The target was a two-component system response regulator from Lewinellaceae.

Target sequence: MYTNQILLAEDDTTDAEFFRRALSRLDSPPELVWCKNGVEALEGLATYSETASLPRLAILDIKMPGMSGLEVLEKLKSDARTKDMPVIIMSSSDEPQDIARAYDYGANGYLVKPSRFQDLRELVGSINYFWIKTNRLRPASS

Starting nanobody (VHH), numbered sequentially along the chain: QVQLVESGGGLVQVGGSLRLSCVVSGSSLFHNLVGWYRQAPGKRREMVADIYYDGDADYAGSVKGRFTISRDNAKKTSYLQMNNVKPEDTGVYYCRLSGIPPYWGQGTQVTVSS

All structures and changes in binding described here were predicted by computation, and none was measured in the laboratory.

## Candidate 1: P101D

P101D placed an aspartate in the binder's CDR3, where proline had rested against target Y48 and T51. The mutant's predicted binding to the target was diminished, and the starting design remained the current lead.

No reliable pose was obtained, so new contacts could not be assigned. The change may have cost both a nonpolar contact and the proline ring's restraint on the loop.

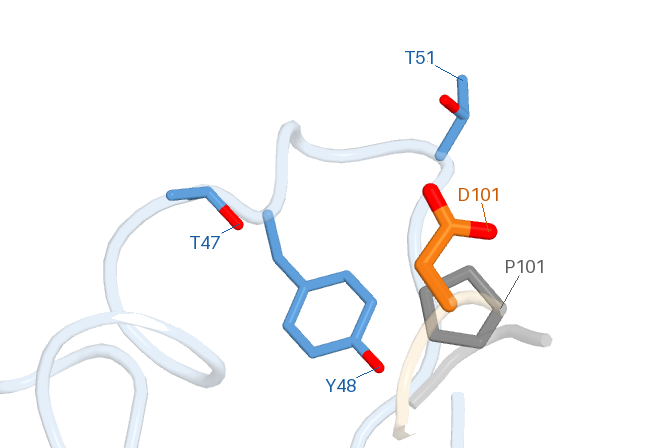
P101D near target T47, Y48 and T51, with the old side chain in gray, the new one in orange and target residues in blue. Dashes in these pictures mark polar contacts in a single prediction; the discussion ignores those that don't recur across predictions.

## Candidate 2: S98N/I100Y

S98N/I100Y enlarged two CDR3 side chains. Binder S98 had hydrogen-bonded to target E31, while I100 had nestled among target L7, V33, Y48, L54 and P55 and made a backbone hydrogen bond to T47. With these changes, modelled binding dropped sharply, and both were discarded.

The complex could not be modelled with confidence. A bulky tyrosine with a polar tip may have fitted poorly into the hydrophobic patch occupied by isoleucine, although S98N could also have contributed.

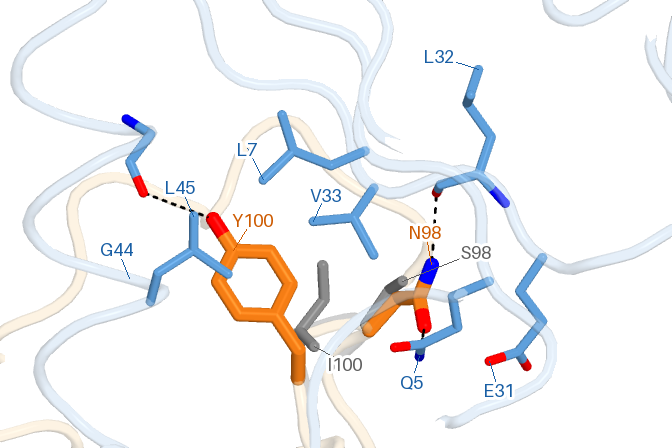
S98N/I100Y with nearby target residues, including Q5, L7, E31 and V33.

## Candidate 3: H31Y/P102E

H31Y/P102E altered CDR1 and CDR3. Binder H31 had lain against target W34 and K36 and hydrogen-bonded to the W34 backbone, whereas P102 had only grazed target Q5. Against the target, this form was predicted to perform on a par with the current lead, and it was not adopted.

Y31 hydrogen-bonded to target E40 and to the backbone of W34 and K36, and it lay against all of these and C35. E102 found no lasting partner. Tyrosine appeared able to replace histidine as a ring that also forms hydrogen bonds, but the added contacts brought no net benefit in this pairing.

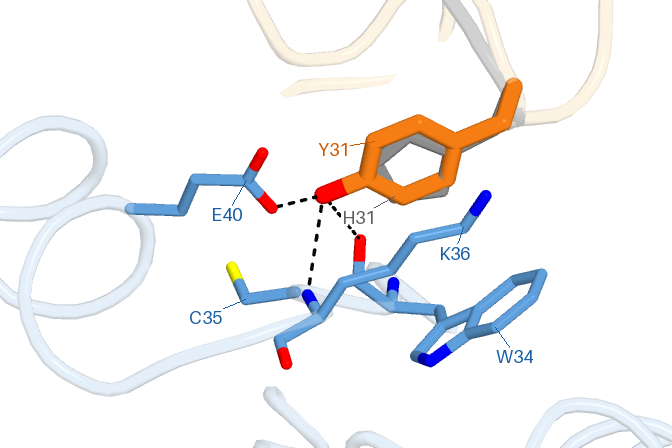
H31Y beside target W34, C35, K36 and E40.

## Candidate 4: N32L

N32L replaced a CDR1 asparagine that had contacted V33 and W34 on a target strand and hydrogen-bonded to the W34 backbone. The variant showed a large loss in predicted affinity and was set aside.

Its placement on the target was uncertain. Leucine is close to asparagine in size but has no amide, which suggested that this site needed a polar partner for the strand's backbone as well as a suitable shape.

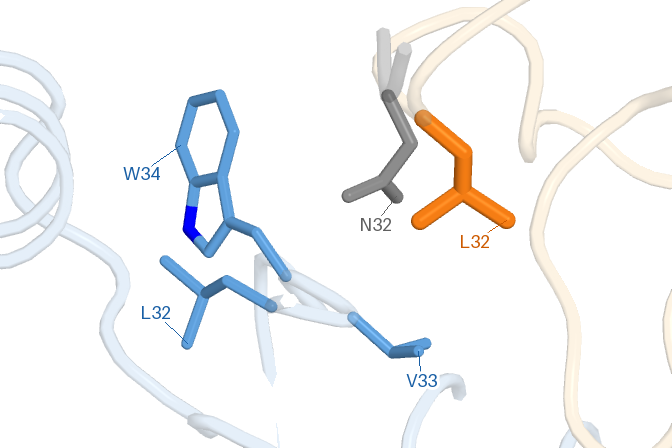
N32L beside target L32, V33 and W34.

## Candidate 5: G99A

G99A added a methyl group at a CDR3 position that had made a backbone hydrogen bond to target Q5. Predicted target binding was enhanced in this mutant, which became the current lead.

A99 kept the bond to Q5, while binder P101 eased away from target T51. No new contact explained the gain. Because alanine permits fewer backbone conformations than glycine, it may have steadied the loop in its bound shape.

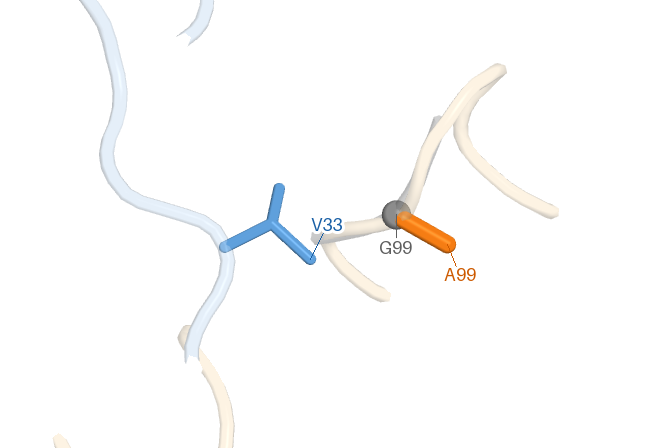
G99A next to target V33.

## Candidate 6: Y53M/S98A

Y53M/S98A changed a CDR2 tyrosine with no consistent target contact and the CDR3 serine that had hydrogen-bonded to target E31. When the pair was tried, computed binding rose, and both changes were carried forward.

M53 settled against target W34, whereas A98 only brushed target E31 and V33. A flexible, nonpolar methionine suits the broad ring of tryptophan and offered a plausible source of the gain, but neither change was tested alone. The serine's hydrogen bond was evidently dispensable in this combination.

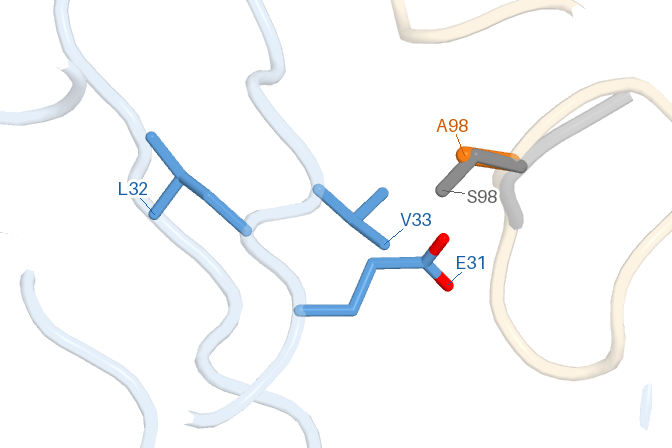
S98A alongside target E31, L32 and V33.

## Candidate 7: P101H

P101H substituted histidine for the CDR3 proline, which by then made only slight contact with target T51. This form was predicted to perform worse against the target than the current lead and was not retained.

H101 scarcely reached target T47. Elsewhere, binder S28 lost contact with target E40, and binder I100 with target L54. The histidine seemed to have shifted the binder without securing a useful contact in return.

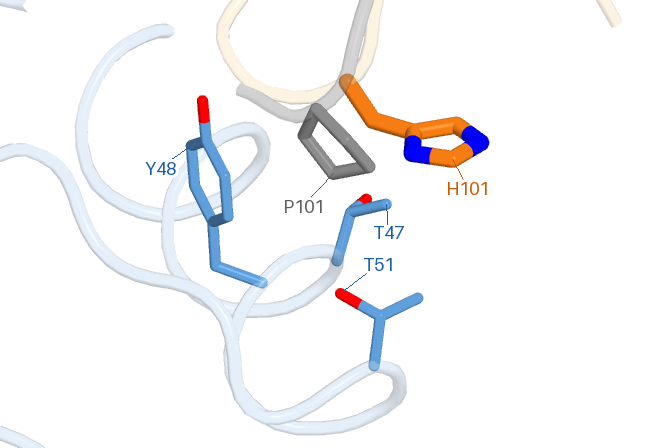
P101H near target T47, Y48 and T51.

## Candidate 8: M53L

M53L exchanged the CDR2 methionine lying against target W34 for a branched residue of similar size. The variant showed essentially no change in predicted affinity, and the current lead kept M53.

L53 also rested on W34. This contact therefore appeared to depend on a medium-sized hydrophobic side chain, with no particular need for methionine's sulfur.

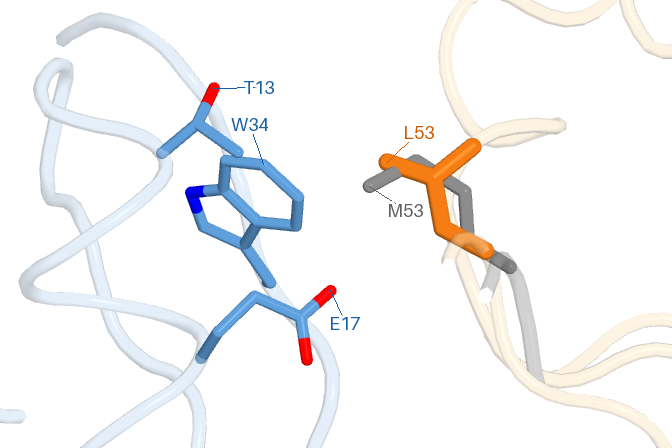
M53L with target T13, E17 and W34.

## Candidate 9: N32S/Y52L/R96S

N32S/Y52L/R96S shortened a side chain in each CDR. Binder N32 had engaged target V33 and W34, Y52 had leaned on R20 in a target helix, and R96 had formed a salt bridge with target E31. The mutant's modelled binding was greatly diminished, and the current lead stood.

No dependable pose emerged. A hydrogen bond to the target backbone, an aromatic contact with arginine and a charge pair may all have been weakened, and their contributions could not be separated.

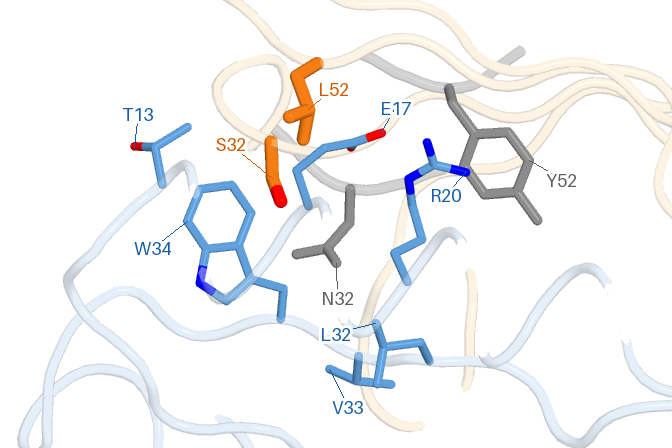
N32S/Y52L with target residues including E17, R20, V33 and W34.

## Candidate 10: S28T/L29G/P101H

S28T/L29G/P101H combined two CDR1 changes with histidine in CDR3. Binder S28 had contacted target E40, L29 had skimmed target W34, C35 and E40, and P101 had grazed target T51. Binding to the target rose in the prediction, and this candidate became the current lead.

T28 and G29 made no persistent target contact, but H101 now lay against target A52 and S53. Binder H31 gained a hydrogen bond to target E40, and I100 gained contact with target G44 while losing L54. Since P101H alone had been unfavorable, its effect seemed to depend on context. The CDR1 changes may have let the binder settle differently, bringing both histidines within reach of new partners.

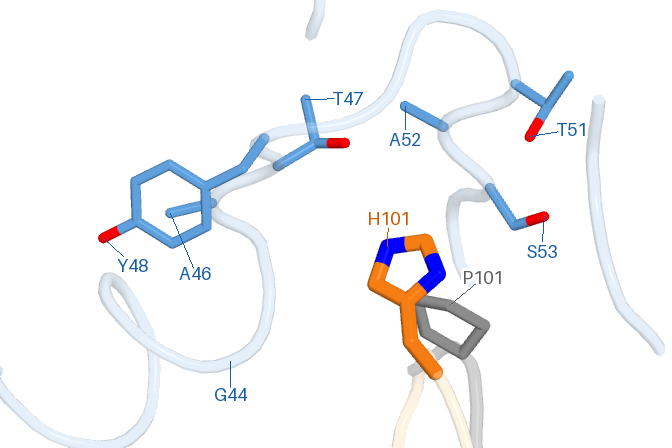
P101H with target residues including T47, T51, A52 and S53.

## Candidate 11: H31F/D54T

H31F/D54T altered CDR1 and CDR2. Binder H31 had contacted target W34 and K36 and hydrogen-bonded to E40 and the W34 backbone. D54 had formed a salt bridge with target R20 while lying against the like-charged E17. Against the target, this form was predicted to perform far worse than the current lead, and it was dropped.

The binder could not be placed reliably. Phenylalanine retains a ring but cannot make side-chain hydrogen bonds, and threonine lacks the charge that paired with R20. Either loss may have outweighed any relief of repulsion from E17.

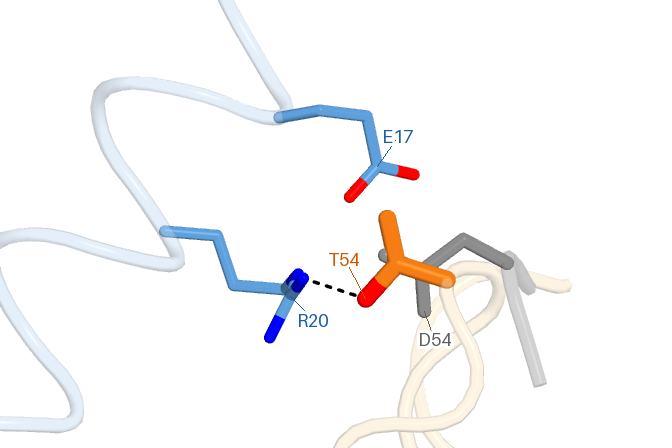
D54T beside target E17 and R20.

## Candidate 12: A98N/A99S/H101T

A98N/A99S/H101T placed small polar residues along CDR3. Binder A98 had lightly touched target E31, A99 had made a backbone hydrogen bond to target Q5, and H101 had rested on target A52 and S53. The variant showed a large loss in computed affinity and was not carried forward.

N98 contacted target E31 and hydrogen-bonded to the L32 backbone, S99 kept the bond to Q5, and I100 gained a backbone hydrogen bond to target Q5 and contact with L45. However, T101 only brushed target T47 and T51, and binder N32 lost contact with target V33. The lost packing, or the cost of burying polar groups, may have exceeded the value of the new hydrogen bonds.

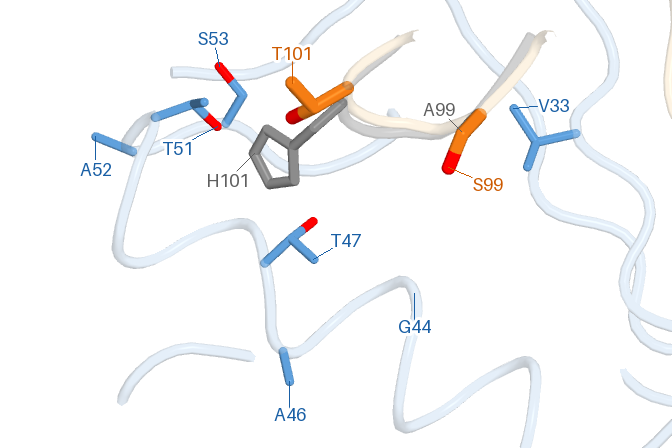
A99S/H101T with target residues including V33, T47, T51, A52 and S53.

## Candidate 13: R96K

R96K replaced the CDR3 arginine that had formed a salt bridge with target E31. Predicted target binding was greatly diminished in the mutant, so arginine was retained.

K96 made only marginal contact with E31, indicating that positive charge alone was insufficient. Arginine's longer reach and flat guanidinium group probably met the carboxylate in a geometry that lysine could not reproduce.

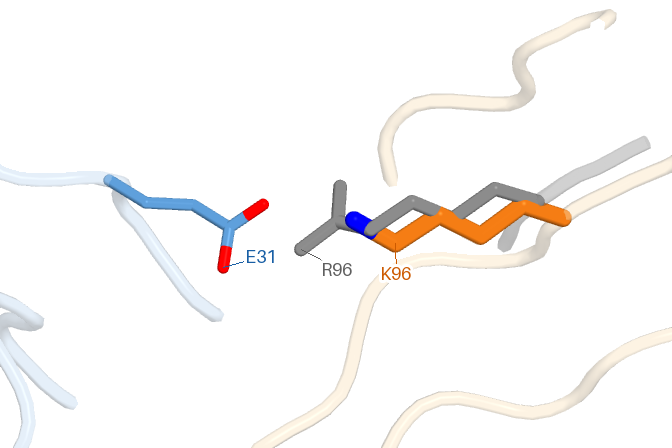
R96K opposite target E31.

## Candidate 14: I100D

I100D introduced aspartate at the CDR3 position that had sat among target L7, V33, G44 and P55. With this change, modelled binding fell steeply, and the current lead was kept.

No trustworthy pose was found. A carboxylate would have had to shed water to enter this nonpolar patch, with no opposite charge there to compensate. Together with the candidate containing I100Y, this suggested a preference for an aliphatic side chain.

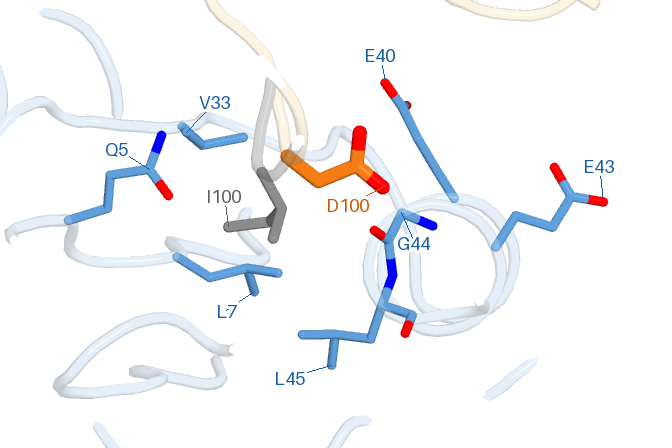
I100D, overlaid on the earlier design's pose, with target residues including L7, V33 and G44.

## Candidate 15: R96F

R96F put an aromatic ring in place of the CDR3 arginine paired with target E31. In the prediction, this form performed far worse against the target than the current lead, and it was rejected.

The pose was too uncertain for contacts to be read. Phenylalanine offers a glutamate neither charge nor hydrogen bonds. Taken with R96K, the result implied that the site needed both the charge and the shape of arginine.

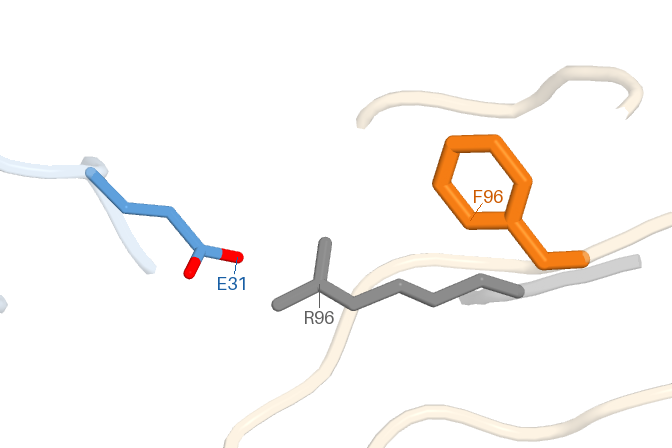
R96F with target E31.

## Candidate 16: H31A/R96Y/A99M

H31A/R96Y/A99M changed CDR1 and CDR3. Binder H31 had engaged target W34, K36 and E40, R96 had paired with target E31, and A99 had made a backbone hydrogen bond to target Q5. The variant showed a large loss in expected affinity, and none of the changes was kept.

The binding arrangement was again unresolved. Removal of R96 could have sufficed, given the single changes at that position, but loss of the H31 ring and added bulk at position 99 may also have mattered.

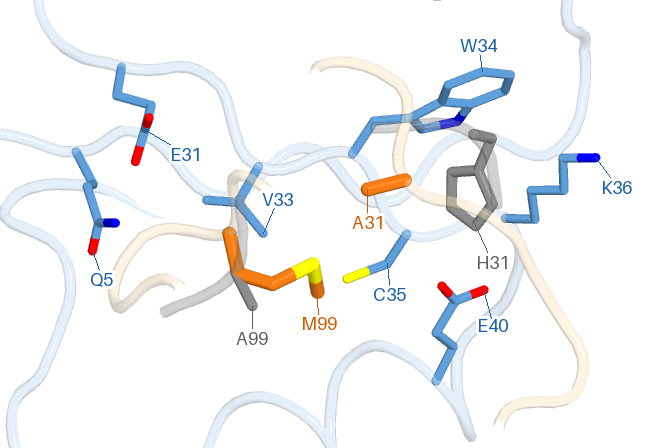
H31A/A99M, overlaid on the earlier design's pose, with target residues including Q5, W34, K36 and E40.

## Final design and target preferences

The best design was candidate 10, which carried S28T/L29G/Y53M/S98A/G99A/P101H relative to the start. It was predicted to bind far better than the starting nanobody, and its interface was modelled with confidence.

Final sequence: QVQLVESGGGLVQVGGSLRLSCVVSGSTGFHNLVGWYRQAPGKRREMVADIYMDGDADYAGSVKGRFTISRDNAKKTSYLQMNNVKPEDTGVYYCRLAAIHPYWGQGTQVTVSS

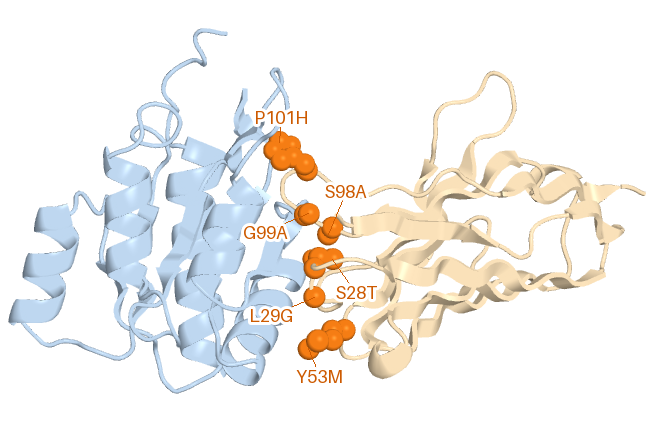
The final complex, with the target in pale blue, the binder in pale orange and side chains that differ from the start as orange spheres.

The predictions favored a binder that engaged the target strand from E31 to C35 and the hydrophobic patch beside it. Single changes gave the clearest support for arginine at binder position 96 to pair with target E31, asparagine at 32 to meet the W34 backbone, and an aliphatic residue such as isoleucine at 100 to cover target L7, V33 and P55.

Around this core, the predictions favored alanine over glycine at binder position 99 and accepted methionine or leucine at 53 against target W34. Combined changes pointed less firmly to a hydrogen-bonding ring at 31 and a small side chain at 98. Histidine at 101 was favored only in the company of S28T/L29G. Binder Y52, D54 and D56 supplied aromatic and acidic partners for target R20, although none was tested alone.

The predictions argued against aspartate at binder positions 100 and 101, a nonpolar replacement for N32, and substitution of R96, even by lysine. They also gave little reason to add hydrogen bonds for their own sake, especially where existing packing was lost in exchange.